Client: The target is an armadillo repeat-containing protein from Petrosaviidae, possibly just one domain: MGDNLLQQSISLLHVKDPLFKRMGASRLSRYAIDDERRVRVVEMGGVPGLLNMLETGKDDKTRKEALKALVALSYSGVAAEALHQAGAVPIVNSTPNSSEHAEVEVYRSSLLKRFEELKT

The starting design is a 69-residue minibinder: NPSPPDKKLQKAADKAYQKIKKKASKIADEIEKGFEEKGPENEELEAPYQAVVLFMLPPYNKMEKILAL

This is the structural model for those sequences.
Amino acid sequence: MGDNLLQQSISLLHVKDPLFKRMGASRLSRYAIDDERRVRVVEMGGVPGLLNMLETGKDDKTRKEALKALVALSYSGVAAEALHQAGAVPIVNSTPNSSEHAEVEVYRSSLLKRFEELKT
Amino acid sequence: NPSPPDKKLQKAADKAYQKIKKKASKIADEIEKGFEEKGPENEELEAPYQAVVLFMLPPYNKMEKILAL
Repeated sequence: MGDNLLQQSISLLHVKDPLFKRMGASRLSRYAIDDERRVRVVEMGGVPGLLNMLETGKDDKTRKEALKALVALSYSGVAAEALHQAGAVPIVNSTPNSSEHAEVEVYRSSLLKRFEELKT
Repeated sequence: NPSPPDKKLQKAADKAYQKIKKKASKIADEIEKGFEEKGPENEELEAPYQAVVLFMLPPYNKMEKILAL
């Protein structure tokens, strides 16, 4: 994925229609497969976009896609620290569970565990 | 005198757009399954995914992207 596609994916997070927010988050999840790429997402401004998408998301599918992308980033310490410093803990904690999307609880728990590990 | 475009016609056009968008979303979902099978960086799948993105962007952005084609 070149820089134009990465920038587009992050820009999609700011489109009002949640379909495009989900498409952007999905592409970021697929991109963030190693430490270098996760850091690039952070450097390009993906963290505020994903957290805003999660916080303002009005349906479980949208919140799930934001959480999935955040989990993918959280596997790298630099990116996990950036998420934590951006205020991810209260936003993730406030995310409701979903009976239709069981992954939401798994992603939420994974992120909160990662943030607890940063305290040490 | 022919009547001007009214809210009923605009609402019908909006409904049609939403139906097209739902179909495009299903196409994007099928491409996502392809990424799971062939890998997250498969460029043969990324091109049609990008085409779906460009086709379904909001109307003003869609017009800019379409006219650039």

Where does it sit?

Consultant: Two binder helices and a loop cover a mostly helical site. The target offers hydrophobic Leu12, Leu19, Phe20 and Met23, alongside charged Asp17, Arg22, Arg27, Arg30, Arg37 and Lys61. All structures and outcomes here are computed predictions, unconfirmed by experiment.

Client: What does the binder mutation E32Y do?

Consultant: Glu32, in helix 1, hydrogen-bonds to target Ser26 and forms a salt bridge with target Arg30. The mutation is predicted to be deleterious. No reliable pose emerges, perhaps because tyrosine cannot supply the negative charge.

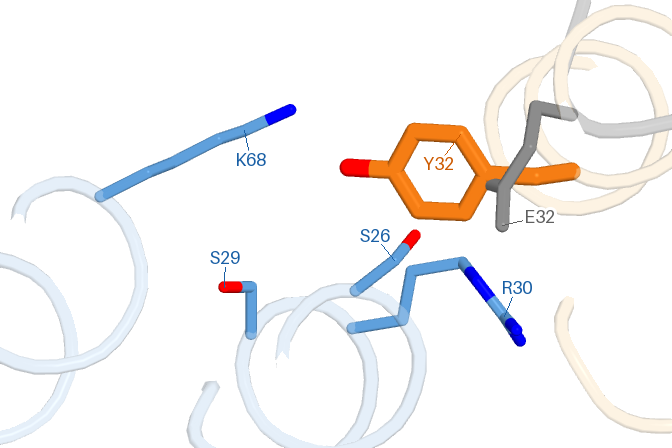
E32Y is overlaid on the parent's pose near target Ser26 and Arg30, with the old side chain gray, the new orange and target residues blue. Here and below, any dashes link polar atoms that lie close in one sampled model; the description keeps to bonds found in a majority of the models.

Client: And P58L, in helix 2?

Consultant: Pro58 has no lasting target contact. The change is predicted to be neutral, so the parent stays. Leucine also sits clear, although binder Glu46 now meets target Leu5.

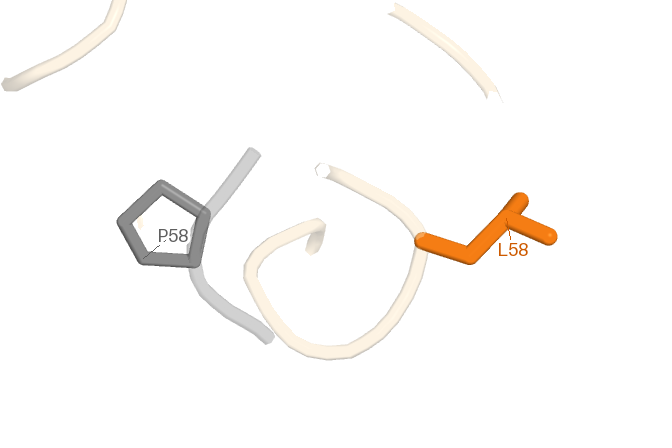
P58L is shown with no target residue nearby.

Client: What about S25H with D29Y?

Consultant: In helix 1, Ser25 rests against target Leu19, and Asp29 grazes target Lys61. This pair is predicted to be damaging. The binder's placement becomes uncertain; added bulk or lost charge could be responsible.

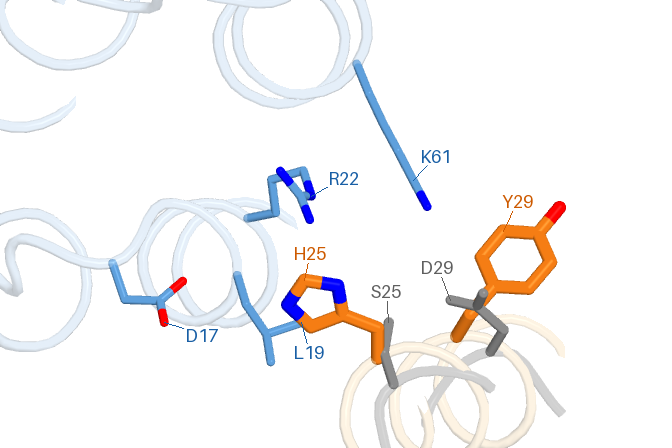
S25H and D29Y are overlaid on the parent's pose near target Leu19, Arg22 and Lys61.

Client: Suppose K21L, F35D, L54A and L57F come together?

Consultant: Lys21 pairs with target Asp17 and touches Leu19, Phe35 meets target Arg30, Leu54 brushes target Gln8, and Leu57 contacts target Leu12 and Phe20. The variant is predicted to be deleterious. It has no dependable pose, and no single mutation can be blamed.

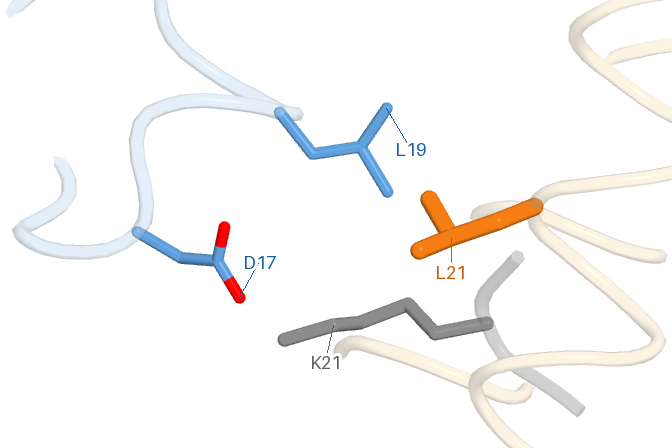
K21L is superimposed on the parent's pose beside target Asp17 and Leu19.

Client: How about A28V, F35V, Y49D and M56T?

Consultant: On the target, Met23 lightly touches binder Ala28, Arg30 meets binder Phe35, Met23 and Arg27 support binder Tyr49, and Phe20 meets binder Met56. The combination is predicted to be damaging. Placement is unreliable, possibly because aromatic packing is removed.

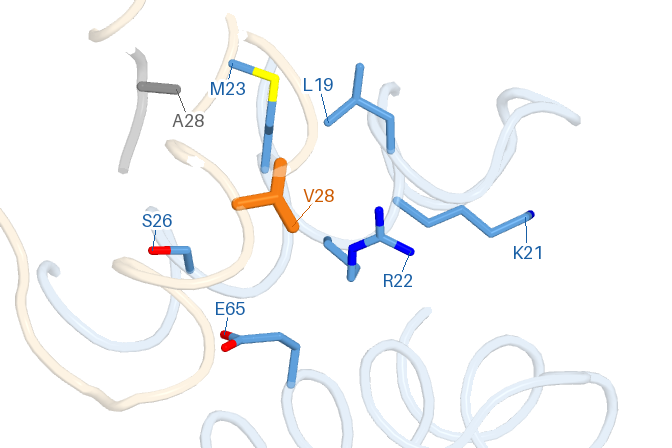
A28V is overlaid on the parent's pose near target Leu19, Arg22 and Met23.

Client: And A28M with E30K?

Consultant: In helix 1, Ala28 only skims target Met23, and Glu30 has no regular partner. Together they are predicted to be strongly beneficial, and this variant becomes the parent. Met28 packs against target Met23. Binder Tyr49 gains a hydrogen bond to that residue's backbone and contact with target Arg30, while binder Tyr60 reaches target Val15 and binder Ser25 loosens from target Leu19. Methionine's longer hydrophobic chain plausibly fills a gap, though this variant cannot separate the mutations.

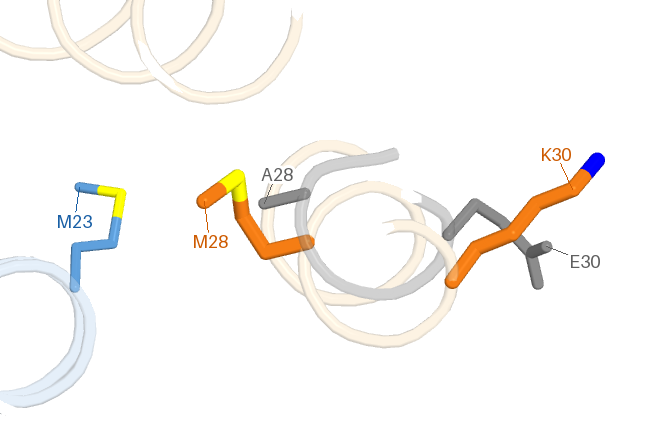
A28M and E30K are shown with target Met23.

Client: What happens with M28N and Y49K?

Consultant: Both old residues contact target Met23, and Tyr49 also lies against target Arg27 and Arg30. The pair is predicted to be severely damaging. No trustworthy pose remains. Polar replacements probably suit Met23 poorly, and the arginines may repel lysine.

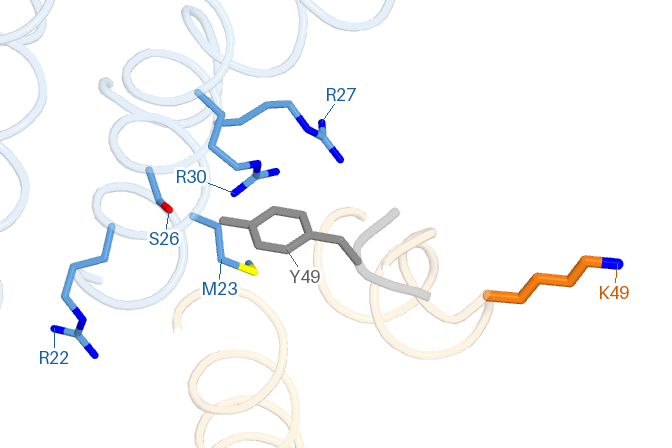
Y49K is overlaid on the parent's pose near target Met23, Arg27 and Arg30.

Client: What about D29P?

Consultant: In this parent, Asp29 forms a salt bridge with target Lys61. Proline is predicted to be highly deleterious, leaving the pose unresolved. It removes the charge and may also distort helix 1.

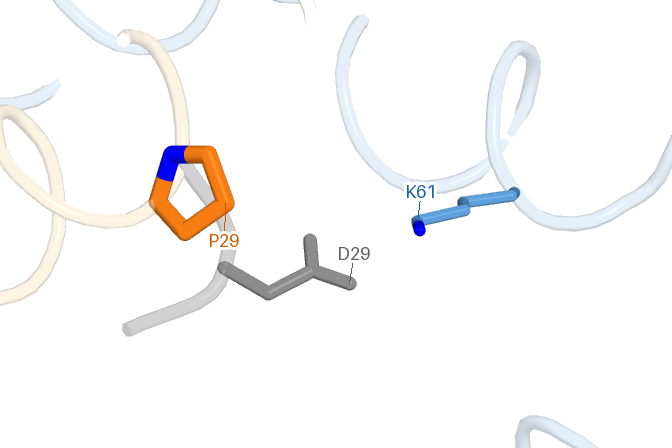
D29P appears beside target Lys61.

Client: And Q50R?

Consultant: Gln50, in helix 2, touches target Leu5 and hydrogen-bonds to target Arg27. The mutation is predicted to be very damaging. The binder cannot be placed reliably, plausibly because a hydrogen-bond partner gives way to a positive charge facing another.

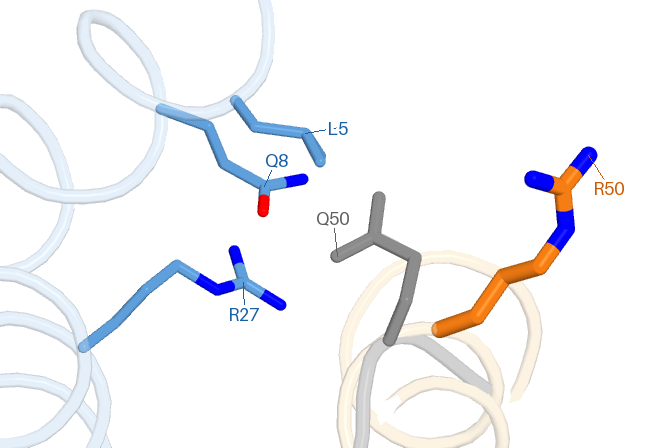
Q50R is superimposed on the parent's pose near target Leu5, Gln8 and Arg27.

Client: How does S25D fare?

Consultant: Ser25 now only grazes target Leu19, Arg22 and Lys61. Aspartate is predicted to be advantageous and is carried forward. It rests on Leu19 and forms salt bridges with Arg22 and Lys61, suggesting that negative charge suits this basic patch.

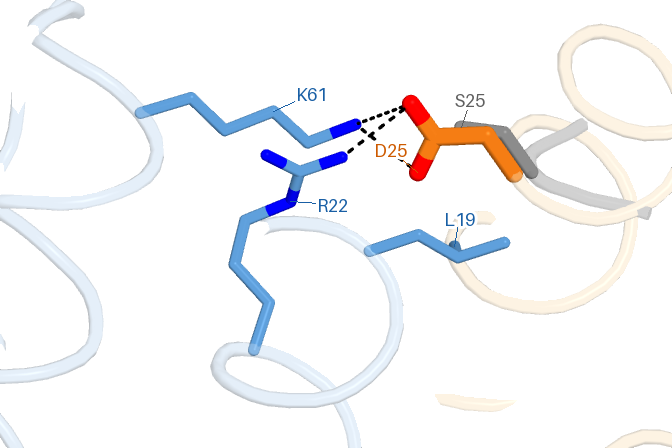
S25D is shown with target Leu19, Arg22 and Lys61.

Client: What about Y49F, in helix 2?

Consultant: Tyr49 contacts target Met23, Arg27 and Arg30 and hydrogen-bonds to the Met23 backbone. Removing its hydroxyl is predicted to be beneficial, so Phe49 joins the parent. The hydrogen bond goes, but the ring keeps its packing and adds target Ser26. The ring's fit apparently matters more than that bond.

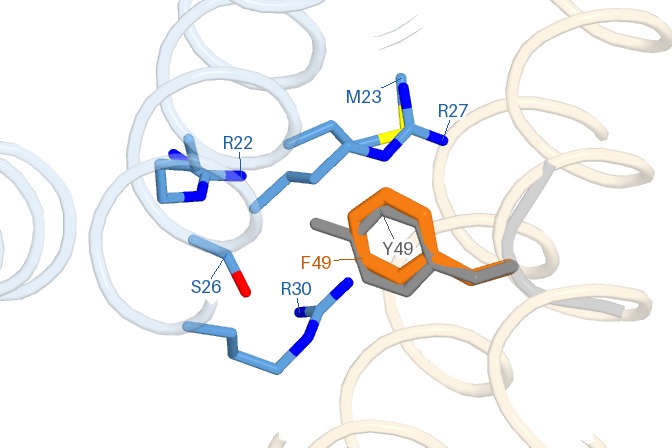
Y49F appears among target Met23, Ser26, Arg27 and Arg30.

Client: And F35V with F49D?

Consultant: Both rings lean on target Arg30, and Phe49 also covers target Met23, Ser26 and Arg27. This variant is predicted to be strongly deleterious. The pose changes, and neither replacement holds a target contact. Lost aromatic packing is the likely cause, with each ring's share unknown.

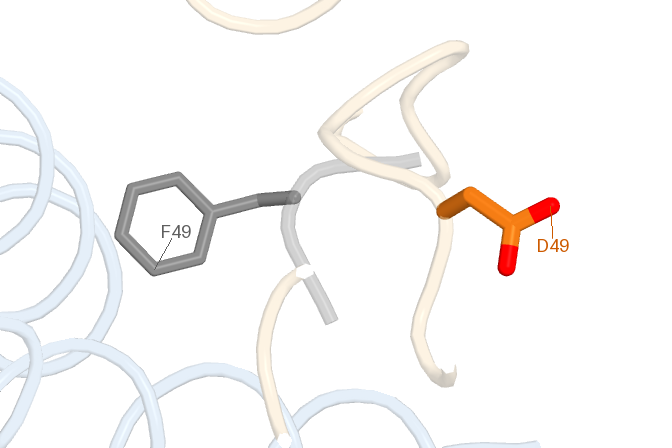
F49D is shown in the variant's pose, with the parent overlaid and no target residue nearby.

Client: What does M28A do?

Consultant: Met28 lies against target Met23. Reverting it is predicted to be severely damaging. Alanine only brushes target Leu19 and Met23. Binder Phe49 loses target Ser26 and Arg30, and binder Glu41 loses target Ile33. New contacts, including binder Val52 on target Met23, do not compensate. This isolates the value of Met28, which may also help seat Phe49.

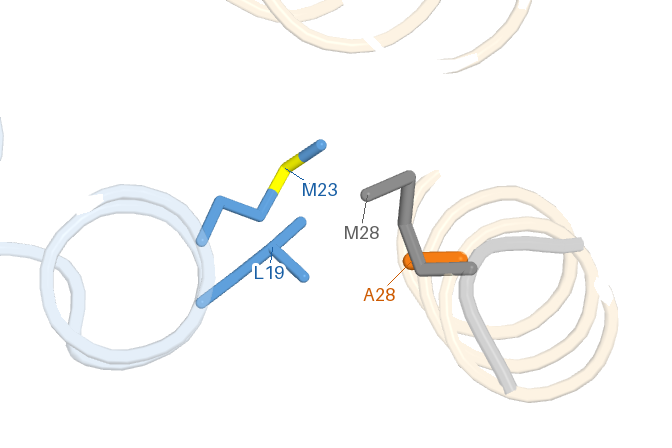
M28A is shown beside target Leu19 and Met23.

Client: How about K21A with A47K?

Consultant: Lys21, in helix 1, forms a salt bridge with target Asp17 and touches target Leu19; Ala47, in helix 2, has no stable contact. The pair is predicted to be advantageous, and both are kept. Ala21 barely reaches those residues and Lys47 has no steady partner, but binder Tyr17 now meets target Asp17. Shortening residue 21 may make room for it, though neither mutation is isolated.

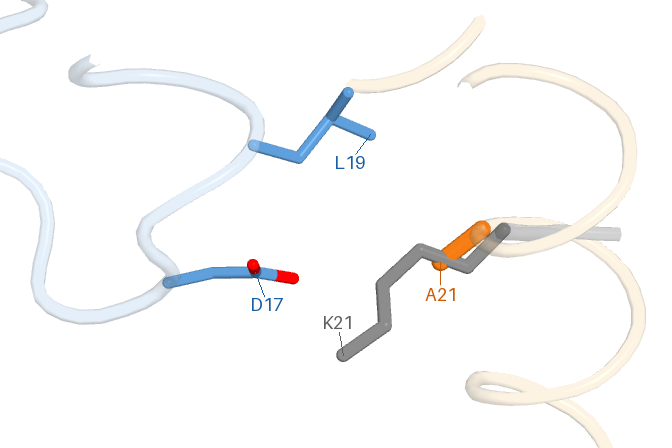
K21A appears with target Asp17 and Leu19.

Client: And D25E with F49A?

Consultant: Asp25 touches target Leu19 and bridges Arg22 and Lys61, while Phe49 spans target Met23, Ser26, Arg27 and Arg30. Changing both is predicted to be highly deleterious, with no credible pose. Glutamate retains the charge, so the missing ring seems the likelier cause, but extra length at position 25 could contribute.

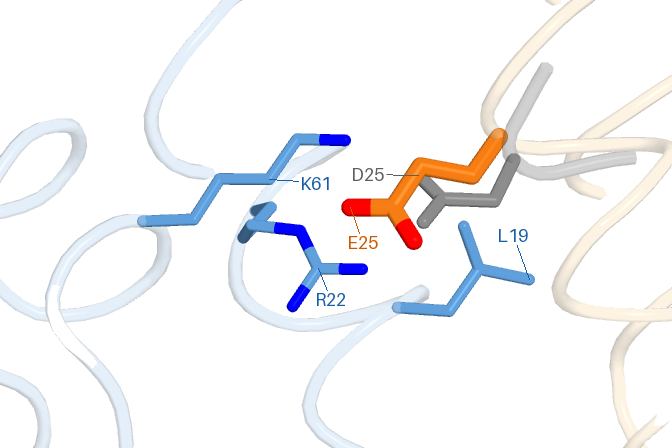
D25E is overlaid on the parent's pose near target Leu19, Arg22 and Lys61.

Client: What about N1M?

Consultant: Asn1, at the binder's tip, makes no persistent target contact. Methionine is predicted to be tolerated, with essentially no change, and is not retained. It finds no partner either.

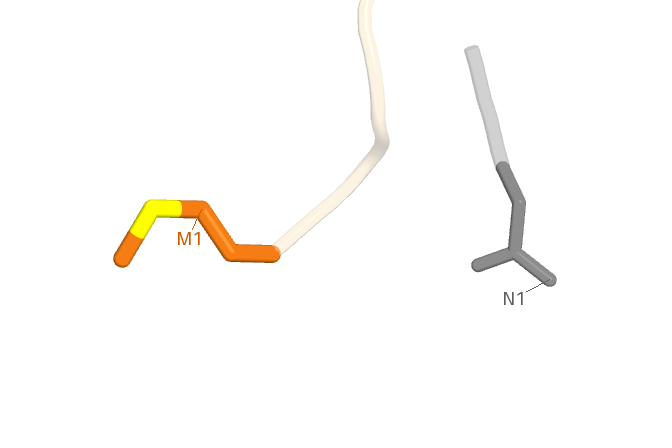
N1M is shown with no target residue in range.

Client: And P5S, P48L, P59V and M63R together?

Consultant: Pro5 is in helix 1 and the others are in helix 2; none steadily touches the target. The set is predicted to be beneficial and enters the parent. The replacements also lack steady contacts, while binder Leu57 gains target Leu12 and binder Met56 loses target Leu19. These contacts do not explain the gain, though removing prolines might steady the helices.

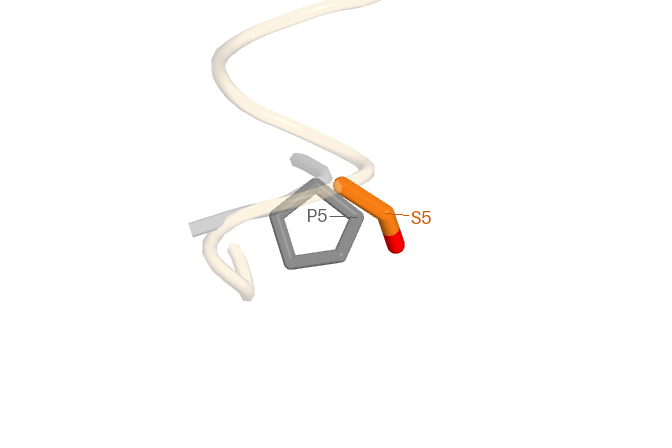
P5S appears without any nearby target residue.

Client: What about P40Y with M56F?

Consultant: Pro40, in the loop, rests on target Arg30, and Met56, in helix 2, on target Phe20. This variant is predicted to be deleterious. Both rings keep those partners, but binder Glu41 loses its salt bridge to target Arg37, and binder Val53 leaves target Met23. Extra bulk at either position may displace neighbors.

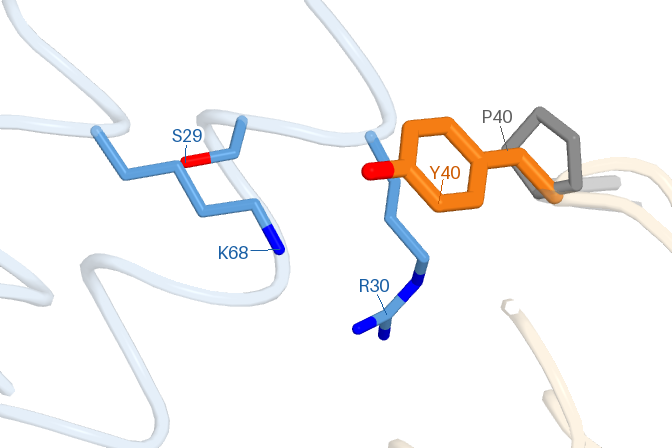
P40Y is shown with target Ser29, Arg30 and Lys68.

Client: Which design is best overall?

Consultant: It carries P5S, K21A, S25D, A28M, E30K, A47K, P48L, Y49F, P59V and M63R. Together these are predicted to be strongly advantageous over the start, with a confidently modelled interface.

Its sequence is: NPSPSDKKLQKAADKAYQKIAKKADKIMDKIEKGFEEKGPENEELEKLFQAVVLFMLPVYNKREKILAL

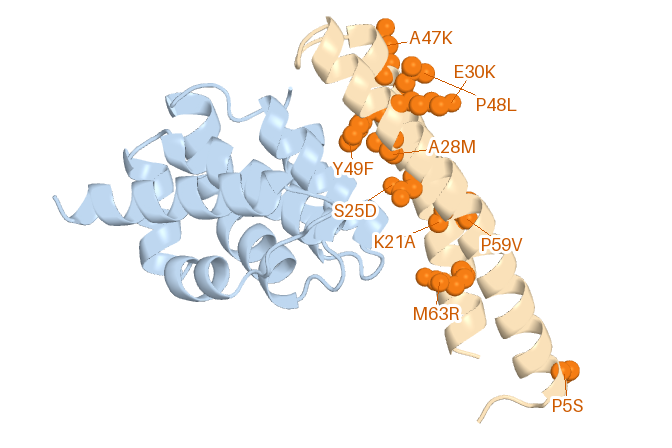
The final complex shows the target in pale blue and the binder in pale orange, with side chains changed from the start as orange spheres.

Client: So what does this target want from a binder?

Consultant: The predictions favor a hydrophobic center around target Met23: a long nonpolar side chain at binder position 28 and an aromatic ring at 49, preferably phenylalanine over tyrosine. Binder Val53, Met56, Leu57 and Tyr60 extend the packing across target Leu12, Val15 and Phe20, while binder Phe35 and Pro40 rest on target Arg30, though their individual contributions are not isolated.

Around that center, they favor acids facing the target's basic residues: binder Asp25 toward Arg22 and Lys61, Asp29 toward Lys61, and Glu32 toward Arg30. Binder Glu41 and Glu46 follow the same pattern but are never varied. Target Arg27 appears to prefer a neutral hydrogen-bonding partner, binder Gln50, to another arginine.

The predictions argue against shrinking binder Met28, putting proline at 29 or trading the acid at 32 for tyrosine. Less directly, combined mutations discourage small or charged residues at 49, and bulky rings at 40 and 56 together.